The binder covered a patch of strands and loops on a MYM-type domain-containing protein from Salinigranum. The strands presented mostly charged and polar side chains, while the loops added aromatic rings and other greasy surface.

Target sequence: MSHTKRHVSRPRPGPDWVVHDVRAYAYWRAGVDDCANCGVDVALDDDHYGMELLRHRPTTGKLGLERERFVFCSEECVDAWSH

Starting design, a helical minibinder of 94 residues: SPEEEELKRILLRLLREFLNSEEGRRFLRDKKREIEEDGPDEEYLKEELYSYFVNFLVKEYGLTSSEIRRARKIFDKYVDEFMAIFEEYVREVQ

This is the structural model for those sequences.
């Protein structure tokens, strides 16, 4: 029986979320978030990767745009999470 | 203050430099499409403009944390002027 812990990644939003943008950043804002793929801390005011996903929700009489942003410590984590 | 006015003038010029760059034009095209399809979200657009603009400044000019904090204060105080330039460029981008 294996006792090795699996990596915990953030769940990808549901299938109606579409990748809008993936890029390398030198700054986004003050603060820290955790890598969506591997969970390590990512300083948002230092080199990192970001992914923005968009969803259009039909609403009665209005169009809505919802946004989610995920951060990654490396390009490898972006690629791994995107599967 | 005279120092504050000078910094504002510099940041407004650098905003135009950003918006004329390849990265800036991509940002403008994306936002123009979003605005046309979903209408403007002014508060969201202000924060996105700031984040992309400062990212550009850090990459091109190597801002320190102190300089970023000063830029944020100027941006917030004179936000209408920065947004007016943004709106001008969004209207004109192809």
């Amino acid at each position: 029986m294996s006792h090795t812990k699996r990596h915990v990644s953030r769940p990808r939003p549901g299938p109606d979320w579409v990748v809008h943008d993936v890029r390398a950043y030198a700054y986004w804002r003050a603060g820290v978030d955790d890598c969506a793929n591997c969970g390590v801390d990512v300083a948002l005011d230092d080199d990192h990767y970001g992914m923005e996903l968009l969803r259009h929700r039909p609403t009665t009489g209005k169009l809505g745009l919802e946004r989610e942003r995920f951060v990654f410590c490396s390009e490898e984590c972006v690629d791994a999470w995107s599967h | 203050s005279p120092e504050e006015e000078e910094l504002k003038r510099i940041l407004l010029r650098l905003l135009r430099e950003f918006l004329n760059s390849e990265e800036g034009r991509r940002f403008l095209r994306d936002k123009k499409r979003e605005i046309e399809e979903d209408g403007p979200d002014e508060e969201y657009l202000k924060e996105e403009l700031y984040s992309y603009f400062v990212n550009f400044l850090v990459k091109e000019y190597g801002l320190t944390s102190s300089e970023i904090r000063r830029a944020r204060k100027i941006f917030d105080k004179y936000v209408d002027e920065f947004m007016a330039i943004f709106e001008e460029y969004v209207r004109e981008v192809q």

All structures and changes in binding were computed, and none was checked by experiment. Each candidate was built on and compared with the reference, the best design up to that point.

## Proline at 30

Binder aspartate 30, which grazed target His20 from helix 2, was changed to proline. Predicted binding deteriorated, and the starting design remained the reference. No reliable pose emerged, possibly because proline, lacking a backbone amide hydrogen, disturbed the helix.

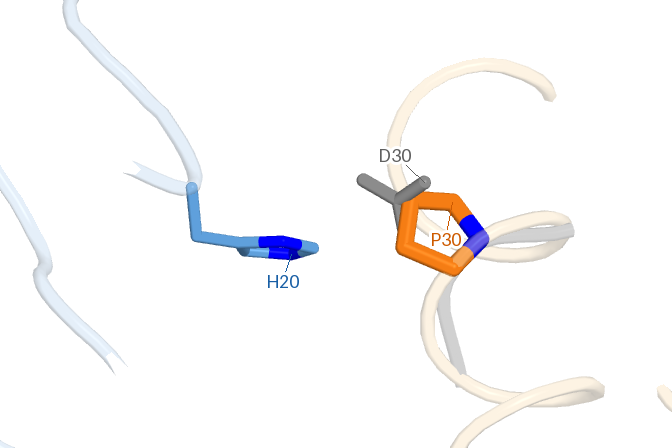
Aspartate 30 to proline is overlaid on the earlier pose near target His20, with the old side chain gray, the new one orange and target residues blue. Each close-up shows one of several predicted models, with close polar atoms joined by dashes; the text counts only contacts that most of the models share.

## Charge reversal at 26

Binder arginine 26, salt-bridged to target Asp21 and close to target Arg23, was changed to glutamate. The computation gave weaker binding. The placement was uncertain, but repulsion from Asp21 may have outweighed any attraction to Arg23.

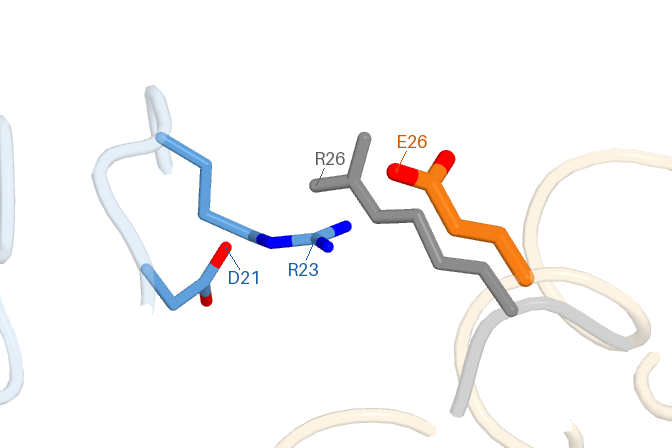
Arginine 26 to glutamate is shown with target Asp21 and Arg23.

## Positions 26, 52 and 54

This candidate combined arginine 26 to glutamine, tyrosine 52 to glutamate and valine 54 to lysine. The arginine had paired with target Asp21; from helix 3, the tyrosine had rested against target Arg23 and Trp28, and the valine against target Tyr27. The predicted verdict was strongly unfavorable, with no dependable pose. Charges probably suited the aromatic surface poorly, though no single replacement could be blamed.

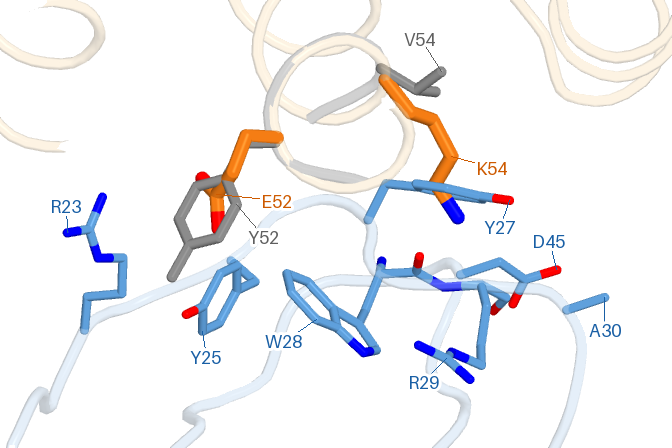
Tyrosine 52 to glutamate and valine 54 to lysine are overlaid on the earlier pose near target Arg23, Tyr27 and Trp28.

## Glutamate at 44

Binder tyrosine 44 in helix 3, which hydrogen-bonded to target Glu52 and Arg67 and leaned on the latter, was changed to glutamate. Predicted binding barely moved, and the reference stood. The glutamate made no lasting contact, suggesting that the tyrosine's interactions added little here.

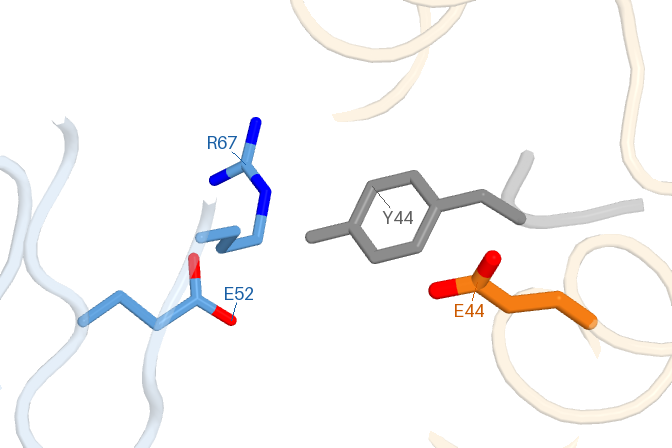
Tyrosine 44 to glutamate is shown with target Glu52 and Arg67.

## Tyrosine at 34

Binder glutamate 34 in helix 2, salt-bridged to target Arg67, was changed to tyrosine. Modelled binding improved, and this became the reference. The tyrosine only brushed Arg67, but binder Asp30 took over the bridge, despite nearing target Glu52, and binder Glu48 settled against target Trp28. The benefit may therefore have been indirect.

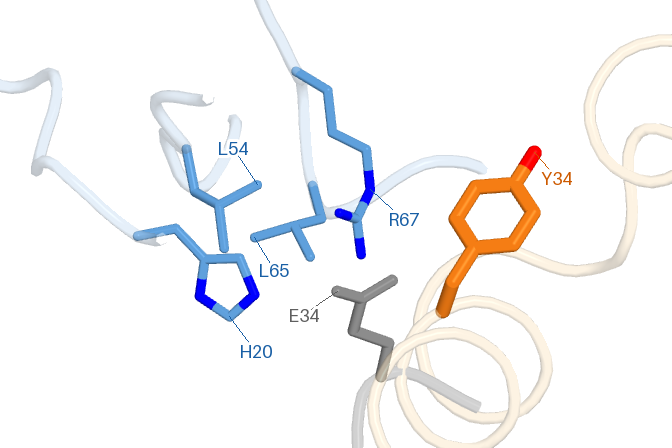
Glutamate 34 to tyrosine is shown with target His20, Leu54, Leu65 and Arg67.

## Positions 23, 30 and 34

The replacements were glutamate 23 to leucine, aspartate 30 to glutamate and tyrosine 34 to alanine. Binder Glu23 had paired with target Arg23, and binder Asp30 with target His20 and Arg67; the tyrosine had skimmed Arg67. Much weaker binding was computed, without a trustworthy pose. Losing the bridge to Arg23 was one possible cause.

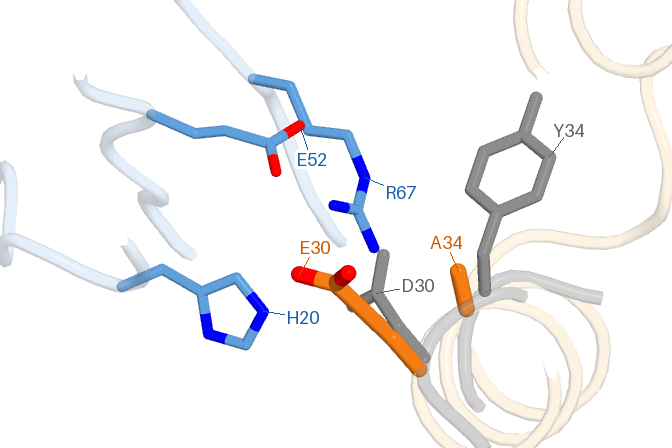
Aspartate 30 to glutamate and tyrosine 34 to alanine are overlaid on the earlier pose near target His20, Glu52 and Arg67.

## Tyrosine at 38

Binder aspartate 38 in helix 2, which lay against target Leu65 and hydrogen-bonded to its backbone, was changed to tyrosine. The prediction was strongly unfavorable, and the binder could not be placed reliably. One helical turn from binder Tyr34, a second large ring may have caused crowding.

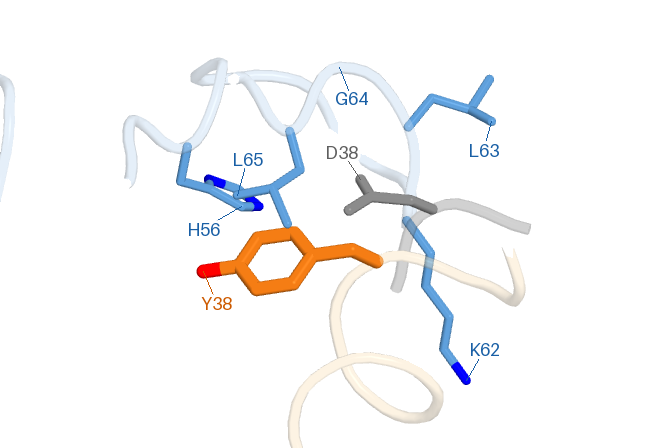
Aspartate 38 to tyrosine is shown with target His56, Leu63, Gly64 and Leu65.

## Positions 23, 44 and 50

This candidate carried glutamate 23 to aspartate, tyrosine 44 to histidine and tyrosine 50 to aspartate. On the target, the old residues had respectively paired with Arg23, grazed Glu52 and Arg67, and pressed against Tyr27. Predicted binding went sharply downward, leaving no credible pose. A shorter reach to Arg23 or a charge beside Tyr27 could have contributed.

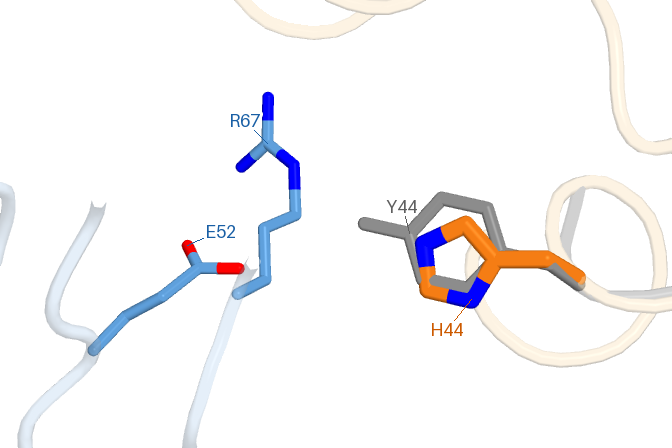
Tyrosine 44 to histidine is overlaid on the earlier pose near target Glu52 and Arg67.

## Alanine at 68

Binder isoleucine 68, which met target Tyr27 from helix 4, was changed to alanine. Modelled binding remained comparable, and the replacement was not kept. Alanine still reached Tyr27, and binder Tyr50 gained a hydrogen bond to it, so the extra bulk seemed dispensable.

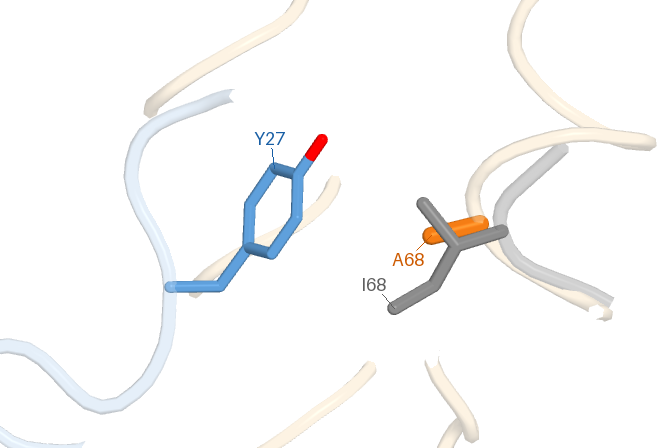
Isoleucine 68 to alanine is shown with target Tyr27.

## Leucine at 52

Binder tyrosine 52, which in this reference lay against target Trp28 and hydrogen-bonded to target Arg69, was changed to leucine. The computation gave far weaker binding and no settled pose. Leucine is greasy but lacks the flat ring and hydroxyl, either of which may have been needed.

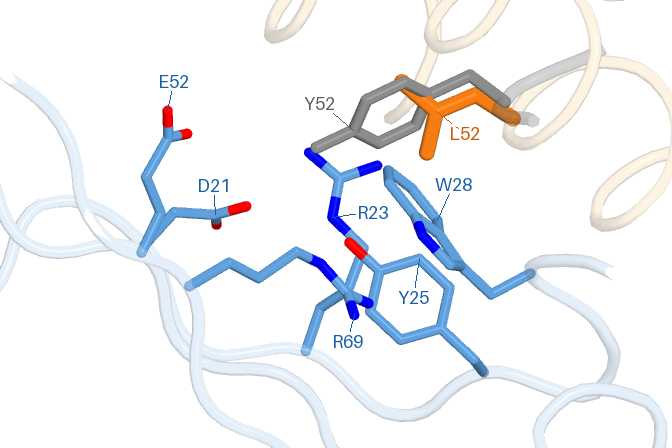
Tyrosine 52 to leucine is shown with target Arg23, Tyr25, Trp28 and Arg69.

## Charge reversal at 59

Binder lysine 59 in helix 3, hydrogen-bonded to the backbone of target Ala24, was changed to glutamate. The predicted verdict was heavily against it, and the pose was unresolved. Glutamate cannot donate a hydrogen bond to a backbone carbonyl as lysine can, which may partly explain the loss.

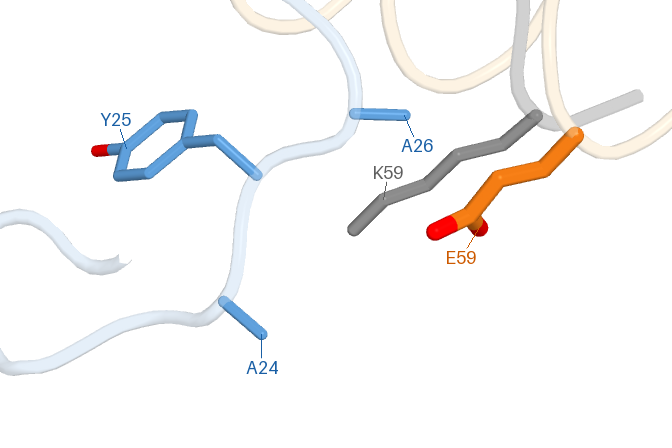
Lysine 59 to glutamate is shown with target Ala24, Tyr25 and Ala26.

## Positions 34, 38 and 50

This candidate combined tyrosine 34 back to glutamate, aspartate 38 to tyrosine and tyrosine 50 to glycine. The old residues had touched target Arg67 (lightly), Leu65 and Tyr27, respectively. Predicted binding went sharply upward, and all three replacements entered the reference.

Binder Glu34 reclaimed the bridge to target Arg67 from binder Asp30 and leaned on target Leu65. Binder Tyr38 spread over target His56, Leu63, Gly64 and Leu65, hydrogen-bonding to the histidine. The glycine hardly reached target Tyr27, but binder Asn55 and Arg72 gained contacts there. Since Tyr38 alone had fared badly, it apparently needed one or both companions, perhaps for the room freed at 34.

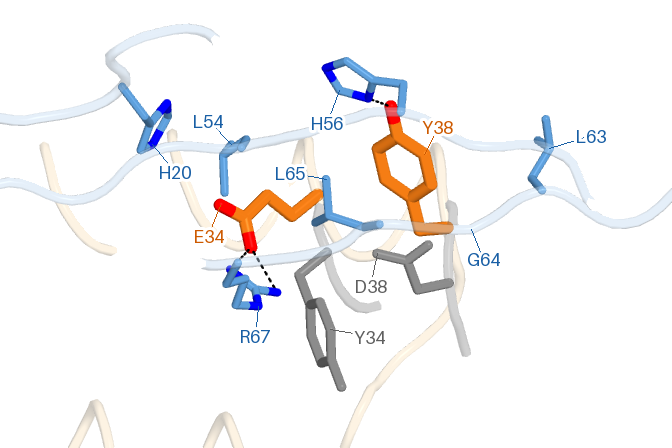
Aspartate 38 to tyrosine and tyrosine 34 to glutamate are shown with target His56, Leu63, Gly64, Leu65 and Arg67.

## Tryptophan at 34

Binder glutamate 34, engaged with target Leu65 and Arg67, was changed to tryptophan. Modelled binding deteriorated greatly. The ring lay against Arg67 without a salt bridge, binder Tyr38 lost target Gly64, and binder Tyr44 lost its hydrogen bond to target Glu52. Large rings at both 34 and 38 again appeared incompatible.

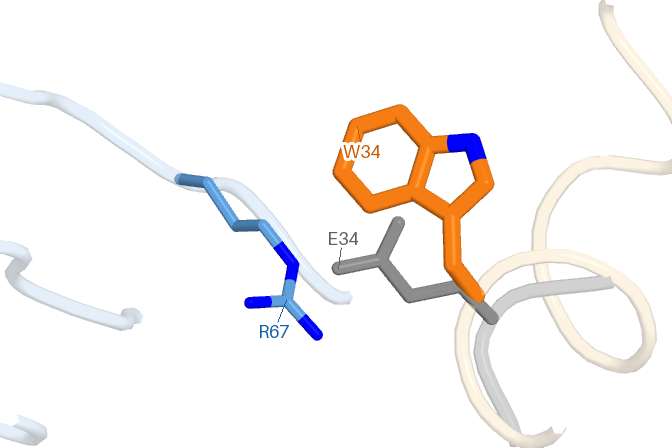
Glutamate 34 to tryptophan is shown near target Arg67, with the old binder overlaid on the new pose.

## Glutamine at 37

Binder glutamate 37 in helix 2, just within reach of target Leu63, was changed to glutamine. Computed binding was essentially unaltered, and the reference stood. The contact stayed marginal, so charge probably mattered little there.

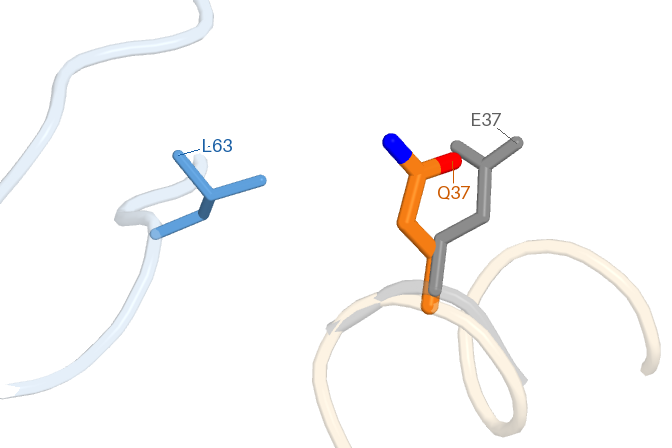
Glutamate 37 to glutamine is shown with target Leu63.

## Positions 30, 34 and 54

The replacements were aspartate 30 to glutamine, glutamate 34 to glutamine and valine 54 to leucine. On the target, the aspartate had hydrogen-bonded to His20, the glutamate had engaged Leu65 and Arg67, and the valine had touched Tyr27. The predicted verdict was strongly unfavorable. Binder Gln30 only skimmed target His20 and Asp21, binder Gln34 held Arg67 by just a hydrogen bond, and the leucine still met Tyr27. Binder Lys59 also lost target Ala24 and Ala26. Neutralizing two acids plausibly hurt, though the leucine could not be excluded.

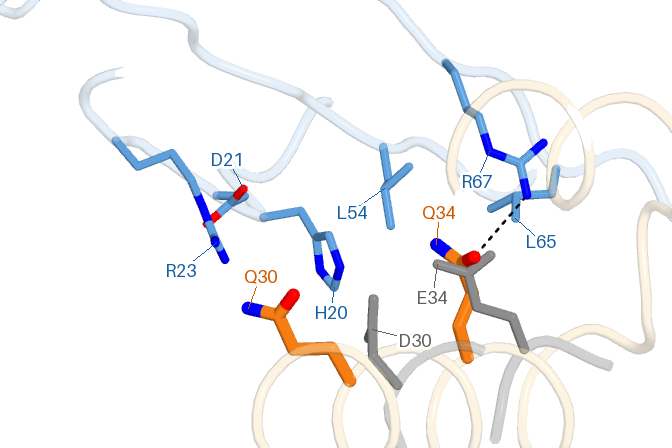
Glutamate 34 to glutamine and aspartate 30 to glutamine are shown with target His20, Asp21, Leu65 and Arg67.

## Alanine at 68 in another setting

Binder isoleucine 68, still against target Tyr27, was again changed to alanine. Predicted binding moved upward, and the candidate became the reference. Alanine kept the contact, while binder Arg72 settled against Tyr27, binder Arg69 bridged to target Asp45, and binder Tyr52 met target Tyr25. With glycine now at 50, the smaller side chain may have let helix 4 sit closer, which would fit its earlier lack of effect.

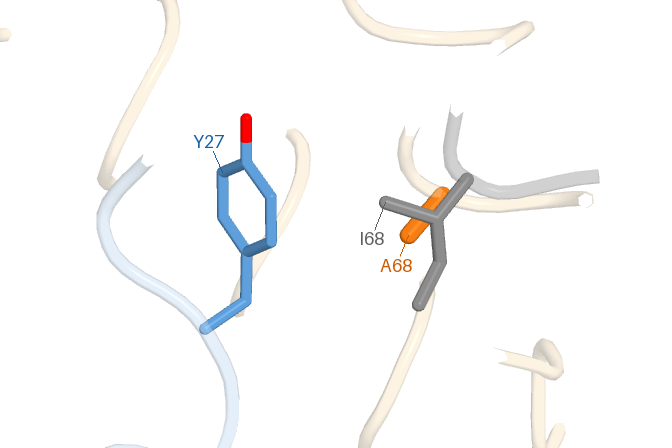
Isoleucine 68 to alanine is shown beside target Tyr27.

## What the predictions favored

That last candidate was the best overall, with far better predicted binding than the start. It carried aspartate 38 to tyrosine, tyrosine 50 to glycine and isoleucine 68 to alanine.

Final sequence: SPEEEELKRILLRLLREFLNSEEGRRFLRDKKREIEEYGPDEEYLKEELGSYFVNFLVKEYGLTSSEARRARKIFDKYVDEFMAIFEEYVREVQ

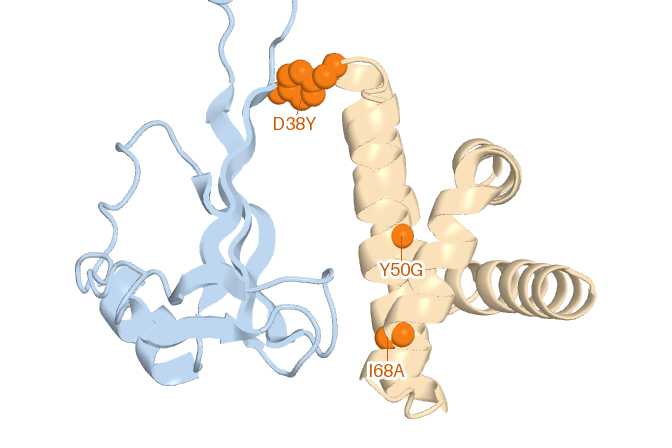
The final complex shows the target in pale blue, the binder in pale orange and side chains differing from the start as orange spheres.

Along binder helix 2, the predictions favored acids at 23, 30 and 34, facing target Arg23, His20 and Arg67. Tyrosine at 38, covering target His56 and Leu65, was favored when accompanied by binder Glu34 and Gly50. Around target residues 24 to 28, the preferred binder kept aromatic Tyr52, nonpolar Val54 and positive Lys59, with small side chains at 50 and 68 and arginines from helix 4 reaching target Tyr27 and Asp45. Binder positions 37 and 44 each tolerated a single replacement.

The predictions argued against proline at binder position 30, charge reversal at 26 or 59, losing the ring at 52, and large aromatics at 34 and 38 together.